The target is a phage tail assembly protein from Morganellaceae.

Target sequence: MAEQKPLMLVDGIDHGGKRHLEFSVKIPVMRDVYDALDETEEVCGSADSKGADLYYRMALTKRALTQLGDIPQDDITTDFLLDNLTSLDYDVIDEAIKHAKKKRRDANKDVTASAPSS

Starting minibinder sequence: SNADEAAEALLTPEDRRQYRYLRSRLEGYLRKYERELARDAAAGDGPGALSPAERKDAKRKVAMVKYMRKDMQEDGADALDDAEELVDFLEQ

Co-folded model of the target and the binder:
Amino acid sequence: MAEQKPLMLVDGIDHGGKRHLEFSVKIPVMRDVYDALDETEEVCGSADSKGADLYYRMALTKRALTQLGDIPQDDITTDFLLDNLTSLDYDVIDEAIKHAKKKRRDANKDVTASAPSS
Amino acid sequence: SNADEAAEALLTPEDRRQYRYLRSRLEGYLRKYERELARDAAAGDGPGALSPAERKDAKRKVAMVKYMRKDMQEDGADALDDAEELVDFLEQ
């Protein structure tokens, strides 16, 4: 159930003399959202500021990544992602998270499917 | 809004009812926090002023609701579980 096949970036990320392509994600929980917004406000001055949306997306992505190749988790910072993640690879990660959410939602509907709604 | 109408058009009747319910709850929370922040701004140091921690918390919750509403409009049914989790979080 928790086992997922490896997911792959298109461009990949260089770290430690190596290009990393494999990644894993979790579905962020409300604490991840809270902490990403807190980090964004600290760095950008306000979560509503002009540059905050991109920073927030990277801060949340950092917290959703459970694996990025062999890169130590402590090295996967918001700035590291801002500096190294291509827009194509961000889309790949974002789609992986969306896919996991859809899979969870479909599973929840199957639990309740015996009573069709009107 | 047009974005909500577009997202709703793609939903089953059951999901559309849940979407409308969750949107209504989130908009209510948004207006609650916005009123608190407006009262705070008007109060200076007087009655109705929020502490710095309370002000930060209210601003954070406004941002959470605004981002969730964007997710609902963009992702439709796929955002409904997250929206419900946020409503539950705000309710406590």

Every structure and change in binding described here is predicted, not measured.

Problem: Is M64L/D82W predicted to help or hurt binding to the target?

Solution: It hurts predicted binding, so the starting design stays. On binder helix 3, M64 touches the target's V33, Y34 and L37, while leucine reaches only L37. On helix 4, tryptophan still lies against target K101 but loses D82's salt bridges to target K101 and R104. Either loss could matter.

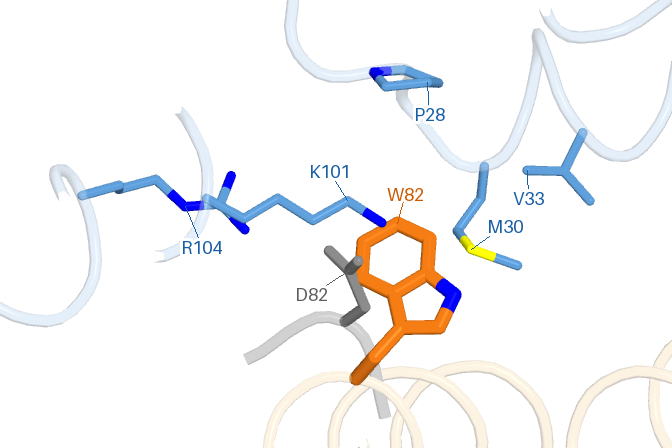
D82W near target M30, V33, K101 and R104, with the old side chain gray, the new one orange and target residues blue. The close-ups each come from a single predicted structure, whose polar contacts are dashed; the text follows the consensus of the predictions, so the two can differ.

Problem: With E14Y/R17E, is the binder expected to become less sticky toward the target?

Solution: No, it is predicted to be about as sticky, and the mutant is set aside. Neither helix 2 position makes steady contact with the target before or after, which probably explains the tolerance.

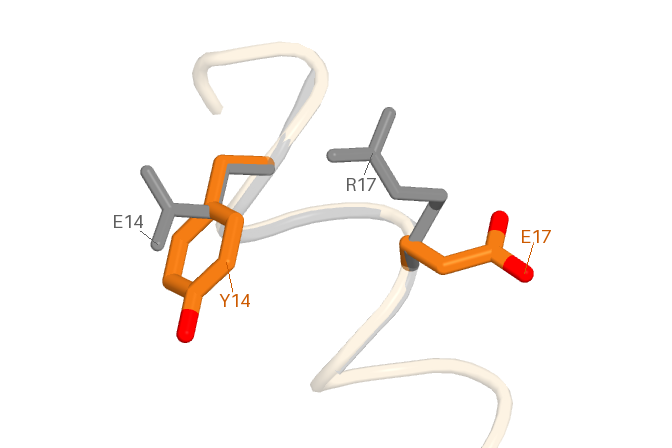
E14Y/R17E, with the old binder laid onto the new pose and no target residue close enough to draw.

Problem: What is the predicted binding verdict on Q18I/L80H?

Solution: Indifferent: no real change is predicted, and neither edit is kept. Binder position 18 makes no lasting contact either way. On helix 4, histidine gives up L80's contact with target R105, suggesting that this contact is dispensable here.

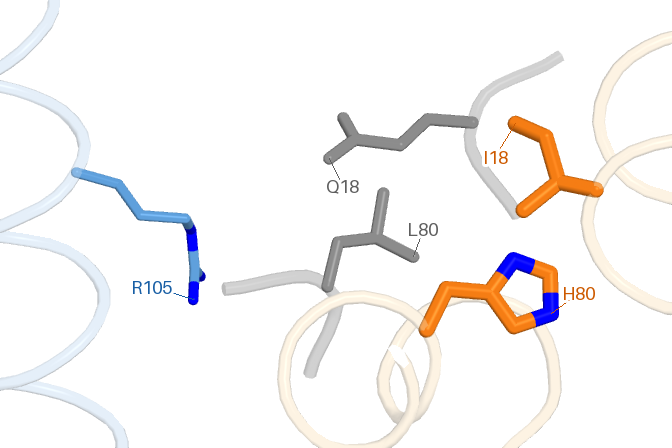
Q18I/L80H, shown with target R105.

Problem: Compared with the best design so far, does D57W improve predicted binding?

Solution: No, predicted binding is on a par, so D57 stays. This helix 3 position trades a hydrogen bond to target Y34 for packing against it, while binder F89 loses touch with that tyrosine. The changes may cancel.

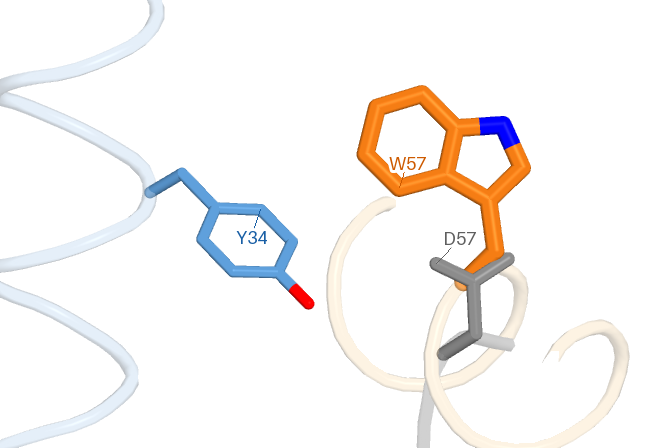
D57W beside target Y34.

Problem: Say whether K59R/F89S hurts or helps modelled binding.

Solution: It helps greatly in the model, and this mutant becomes the best design so far. On helix 3, R59 grazes target E41, where lysine had no steady contact. On helix 4, serine gives up F89's contacts with target M30 and Y34. Elsewhere, binder Q18, K66 and Y67 gain polar contacts with target R105, D48 and the A47 backbone, respectively. The contacts at the edited positions do not explain so large a gain.

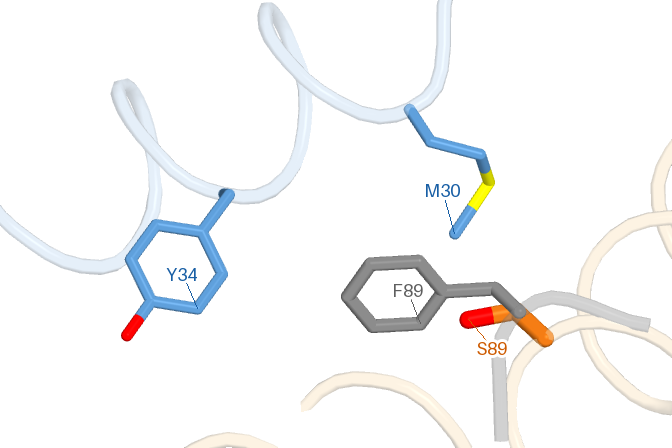
F89S with target M30 and Y34.

Problem: Does Q18D/A77E make the binder less sticky in the prediction?

Solution: Yes, it is predicted to be far less sticky, and is dropped. Binder position 18 loses its hydrogen bond to target R105. On helix 4, E77 gains a salt bridge to target K102 but sits near the target's negative D106. Repulsion, the lost bond or both may outweigh the new pairing.

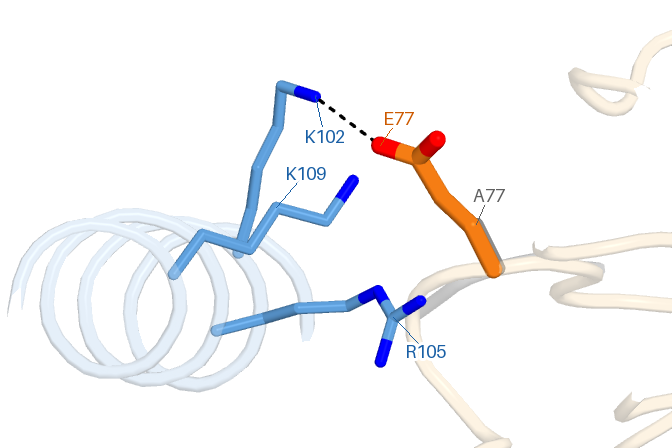
A77E with target K102, R105 and K109.

Problem: What is the computed verdict on D78S/D81M?

Solution: Unfavorable: predicted binding is much weaker, so both helix 4 aspartates stay. Serine loses contact with target K102. Methionine lies against target K101 and R105 but cannot replace D81's salt bridges to target R104 and R105. Removing negative charge opposite this basic stretch is a likely cause.

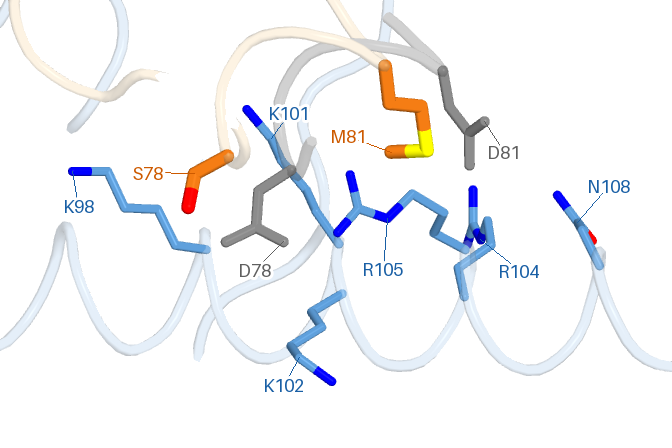
D78S/D81M with target K101, K102, R104 and R105.

Problem: Is E85A expected to bind better than the best design so far?

Solution: No, predicted binding is about level, and the edit is not kept. In the best design so far, E85 on helix 4 rests against target M30. Alanine has no steady contact here, apparently at little cost.

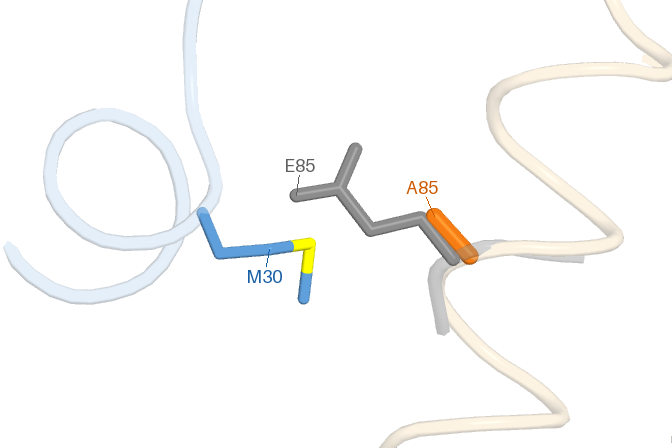
E85A beside target M30.

Problem: Does D71A/A77K help or hurt predicted binding?

Solution: It hurts badly in the prediction and is discarded. D71, on binder helix 3, forms a salt bridge with target R57, and binder A77 has a backbone hydrogen bond with target R105. The mutant cannot be placed reliably, so its contacts are unknown. Losing an acid and adding a lysine near basic target residues could both be costly.

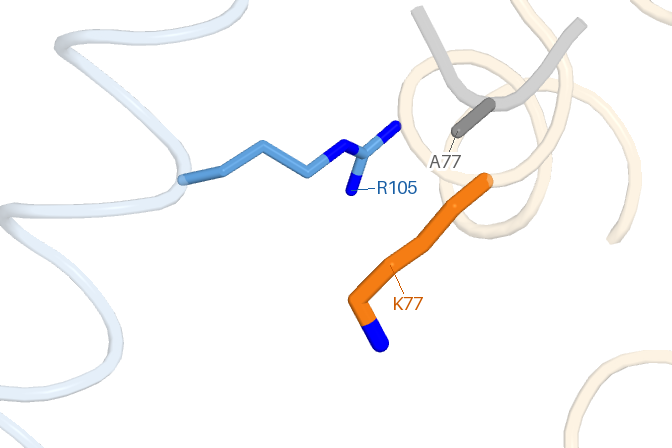
A77K with target R105.

Problem: With D81F/E85A, does the modelled binder become less sticky?

Solution: Yes, far less sticky in the model, so neither edit is kept. F81 only brushes target R104 and R105, where aspartate forms salt bridges, and A85 loses contact with target M30. Since E85A alone changes little, D81F is the likely cause: an aromatic ring seems a poor substitute for charge here.

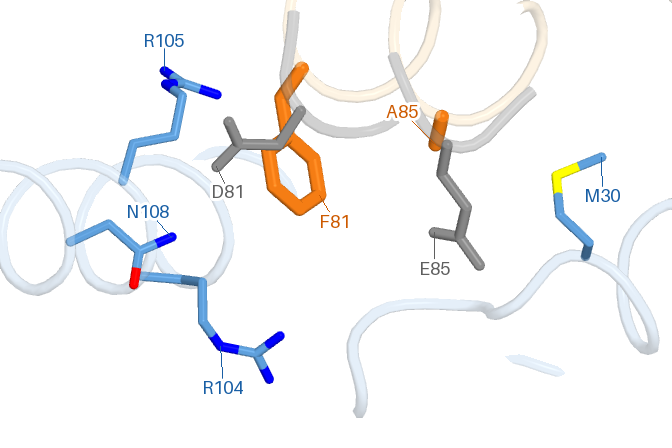
D81F/E85A with target M30, R104, R105 and N108.

Problem: What is the predicted verdict on D78L/E85G?

Solution: Favorable: stronger binding is predicted, making this the best design so far. Binder L78 keeps the contact with target K102 and also reaches target K98, while G85 lets go of target M30. Lysines have long hydrocarbon stems that leucine can lie against, which may explain the gain, though neither edit is tested alone.

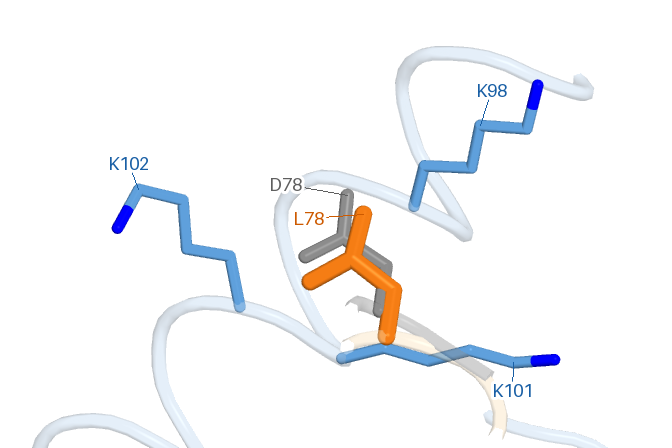
D78L with target K98, K101 and K102.

Problem: Against the best design so far, does D81S improve computed binding?

Solution: No, computed binding declines sharply, and D81 stays. Serine loses the salt bridges to target R104 and R105, and binder Q18 and L80 also lose hold of R105. This single edit agrees with the methionine and phenylalanine mutants: large or small, an uncharged side chain seems unable to do the aspartate's job.

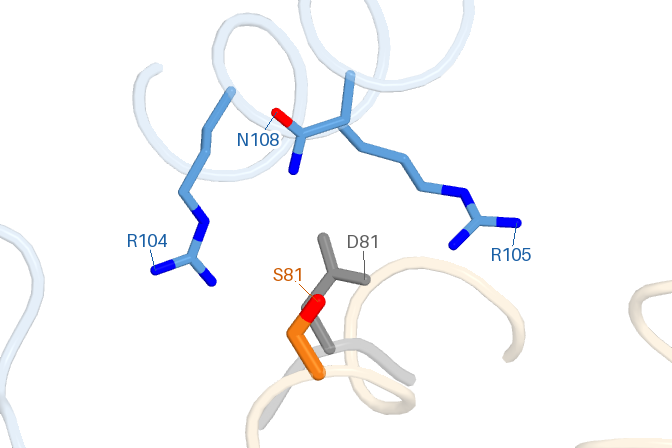
D81S with target R104, R105 and N108.

Problem: Say whether R59G/L78Y is expected to hurt or help binding.

Solution: It hurts predicted binding and is dropped. Glycine removes the salt bridge that binder R59 now makes with target E41, and it generally favors helices less. Tyrosine keeps L78's contact with target K102 but not with K98. Either edit could be responsible.

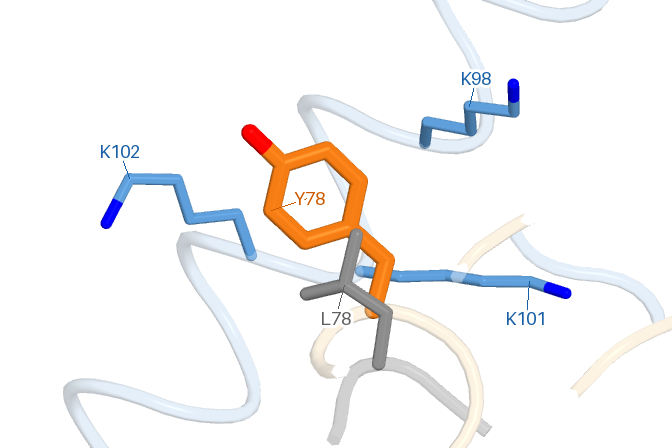
L78Y with target K98, K101 and K102.

Problem: Is the R60F/D75A mutant predicted to be less sticky?

Solution: No, about equally sticky in the prediction, and it is not carried forward. On helix 3, F60 gives up salt bridges to target D38 and E41 but lies against both, along with target Y34 and L37. A75 loses the salt bridge to target K98. Packing may compensate, or these bridges may contribute little.

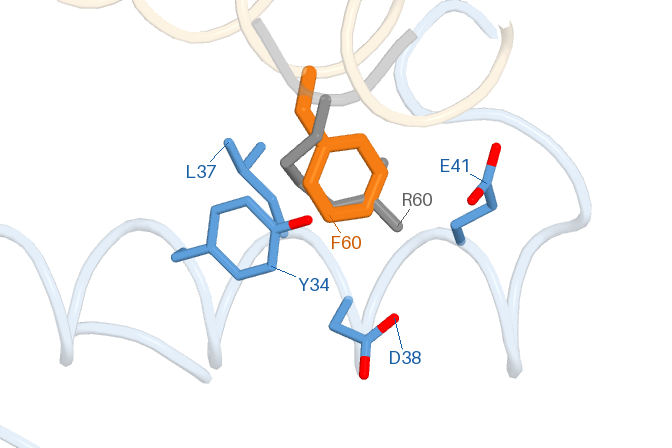
R60F with target Y34, L37, D38 and E41.

Problem: What is the modelled binding verdict on G85A/S89F?

Solution: Favorable: modelled binding is stronger, and both edits are kept. Binder G85 and S89 have no stable contacts, whereas A85 meets target M30 and F89 covers target M30 and Y34. Burying this nonpolar patch plausibly helps, and alanine may steady helix 4. The result also suggests that losing F89 was not what helped K59R/F89S.

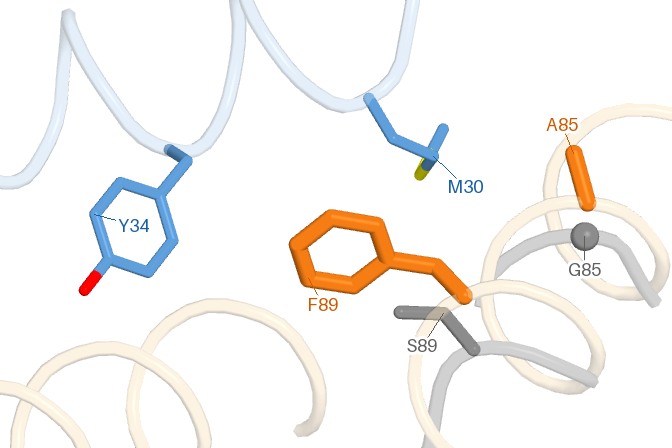
G85A/S89F with target M30 and Y34.

Problem: Compared with the best design so far, does R60I have improved predicted binding?

Solution: Yes, predicted binding improves, and the edit is kept. Isoleucine loses arginine's salt bridges to target D38 and E41 and its contact with target L37, but still touches target Y34 and D38. Binder K61 now meets Y34 too. The contacts alone do not explain the gain; perhaps a compact nonpolar side chain is easier to bury here than a flexible, charged one.

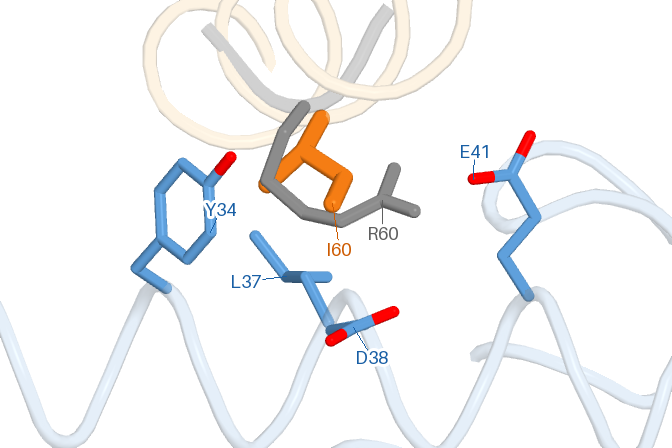
R60I with target Y34, L37, D38 and E41.

Problem: Does I60R/A63V help or hurt computed binding?

Solution: It hurts computed binding greatly and is rejected. Binder R60 regains its salt bridges to target D38 and E41, while V63, also on helix 3, touches target A47 as well as L37. Undoing R60I probably accounts for part of the loss. Valine, bulkier and less suited to helices than alanine, may add the rest.

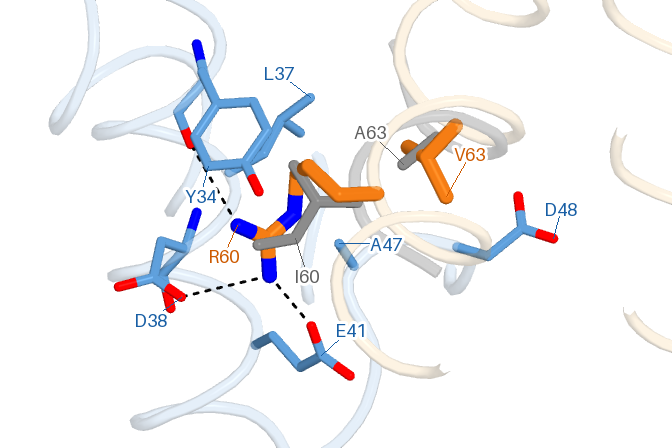
I60R/A63V with target Y34, L37, D38, E41 and A47.

The best design overall is the mutant that gains R60I. It differs from the start by K59R/R60I/D78L/E85A and is predicted to bind far better, with a confidently modelled interface.

Final sequence: SNADEAAEALLTPEDRRQYRYLRSRLEGYLRKYERELARDAAAGDGPGALSPAERKDARIKVAMVKYMRKDMQEDGALALDDAEALVDFLEQ

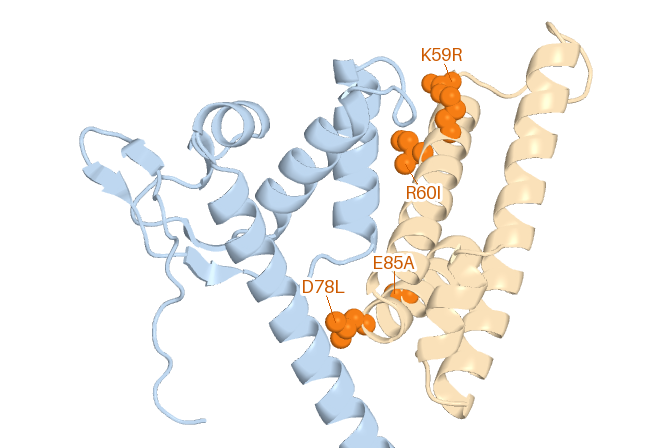
The final complex, with the target pale blue, the binder pale orange and side chains that differ from the start as orange spheres.

The predictions favor a binder whose helices 3 and 4 match both a basic and a nonpolar surface on the target. Opposite target R104 and R105, the clearest preference is for aspartate at binder position 81. Binder D82 and D15 add salt bridges along the same basic stretch, while leucine appears to suit position 78, against target K102.

Around target M30, V33, Y34 and L37, the predictions favor nonpolar binder residues: I60, M64, L86 and F89, with small alanines at 63 and 85. Nearby, binder Y67 lies against target L37 and Y56, and binder R59 pairs with target E41. Apart from D81 and I60, these preferences rest on combined edits or on contacts alone.

Above all, the predictions argue against an uncharged residue at binder position 81. Less certainly, because the edits come in pairs, they disfavor either charge at 77, bulky aromatics at 78 or 82, glycine at 59, valine at 63, leucine at 64 and the loss of D71.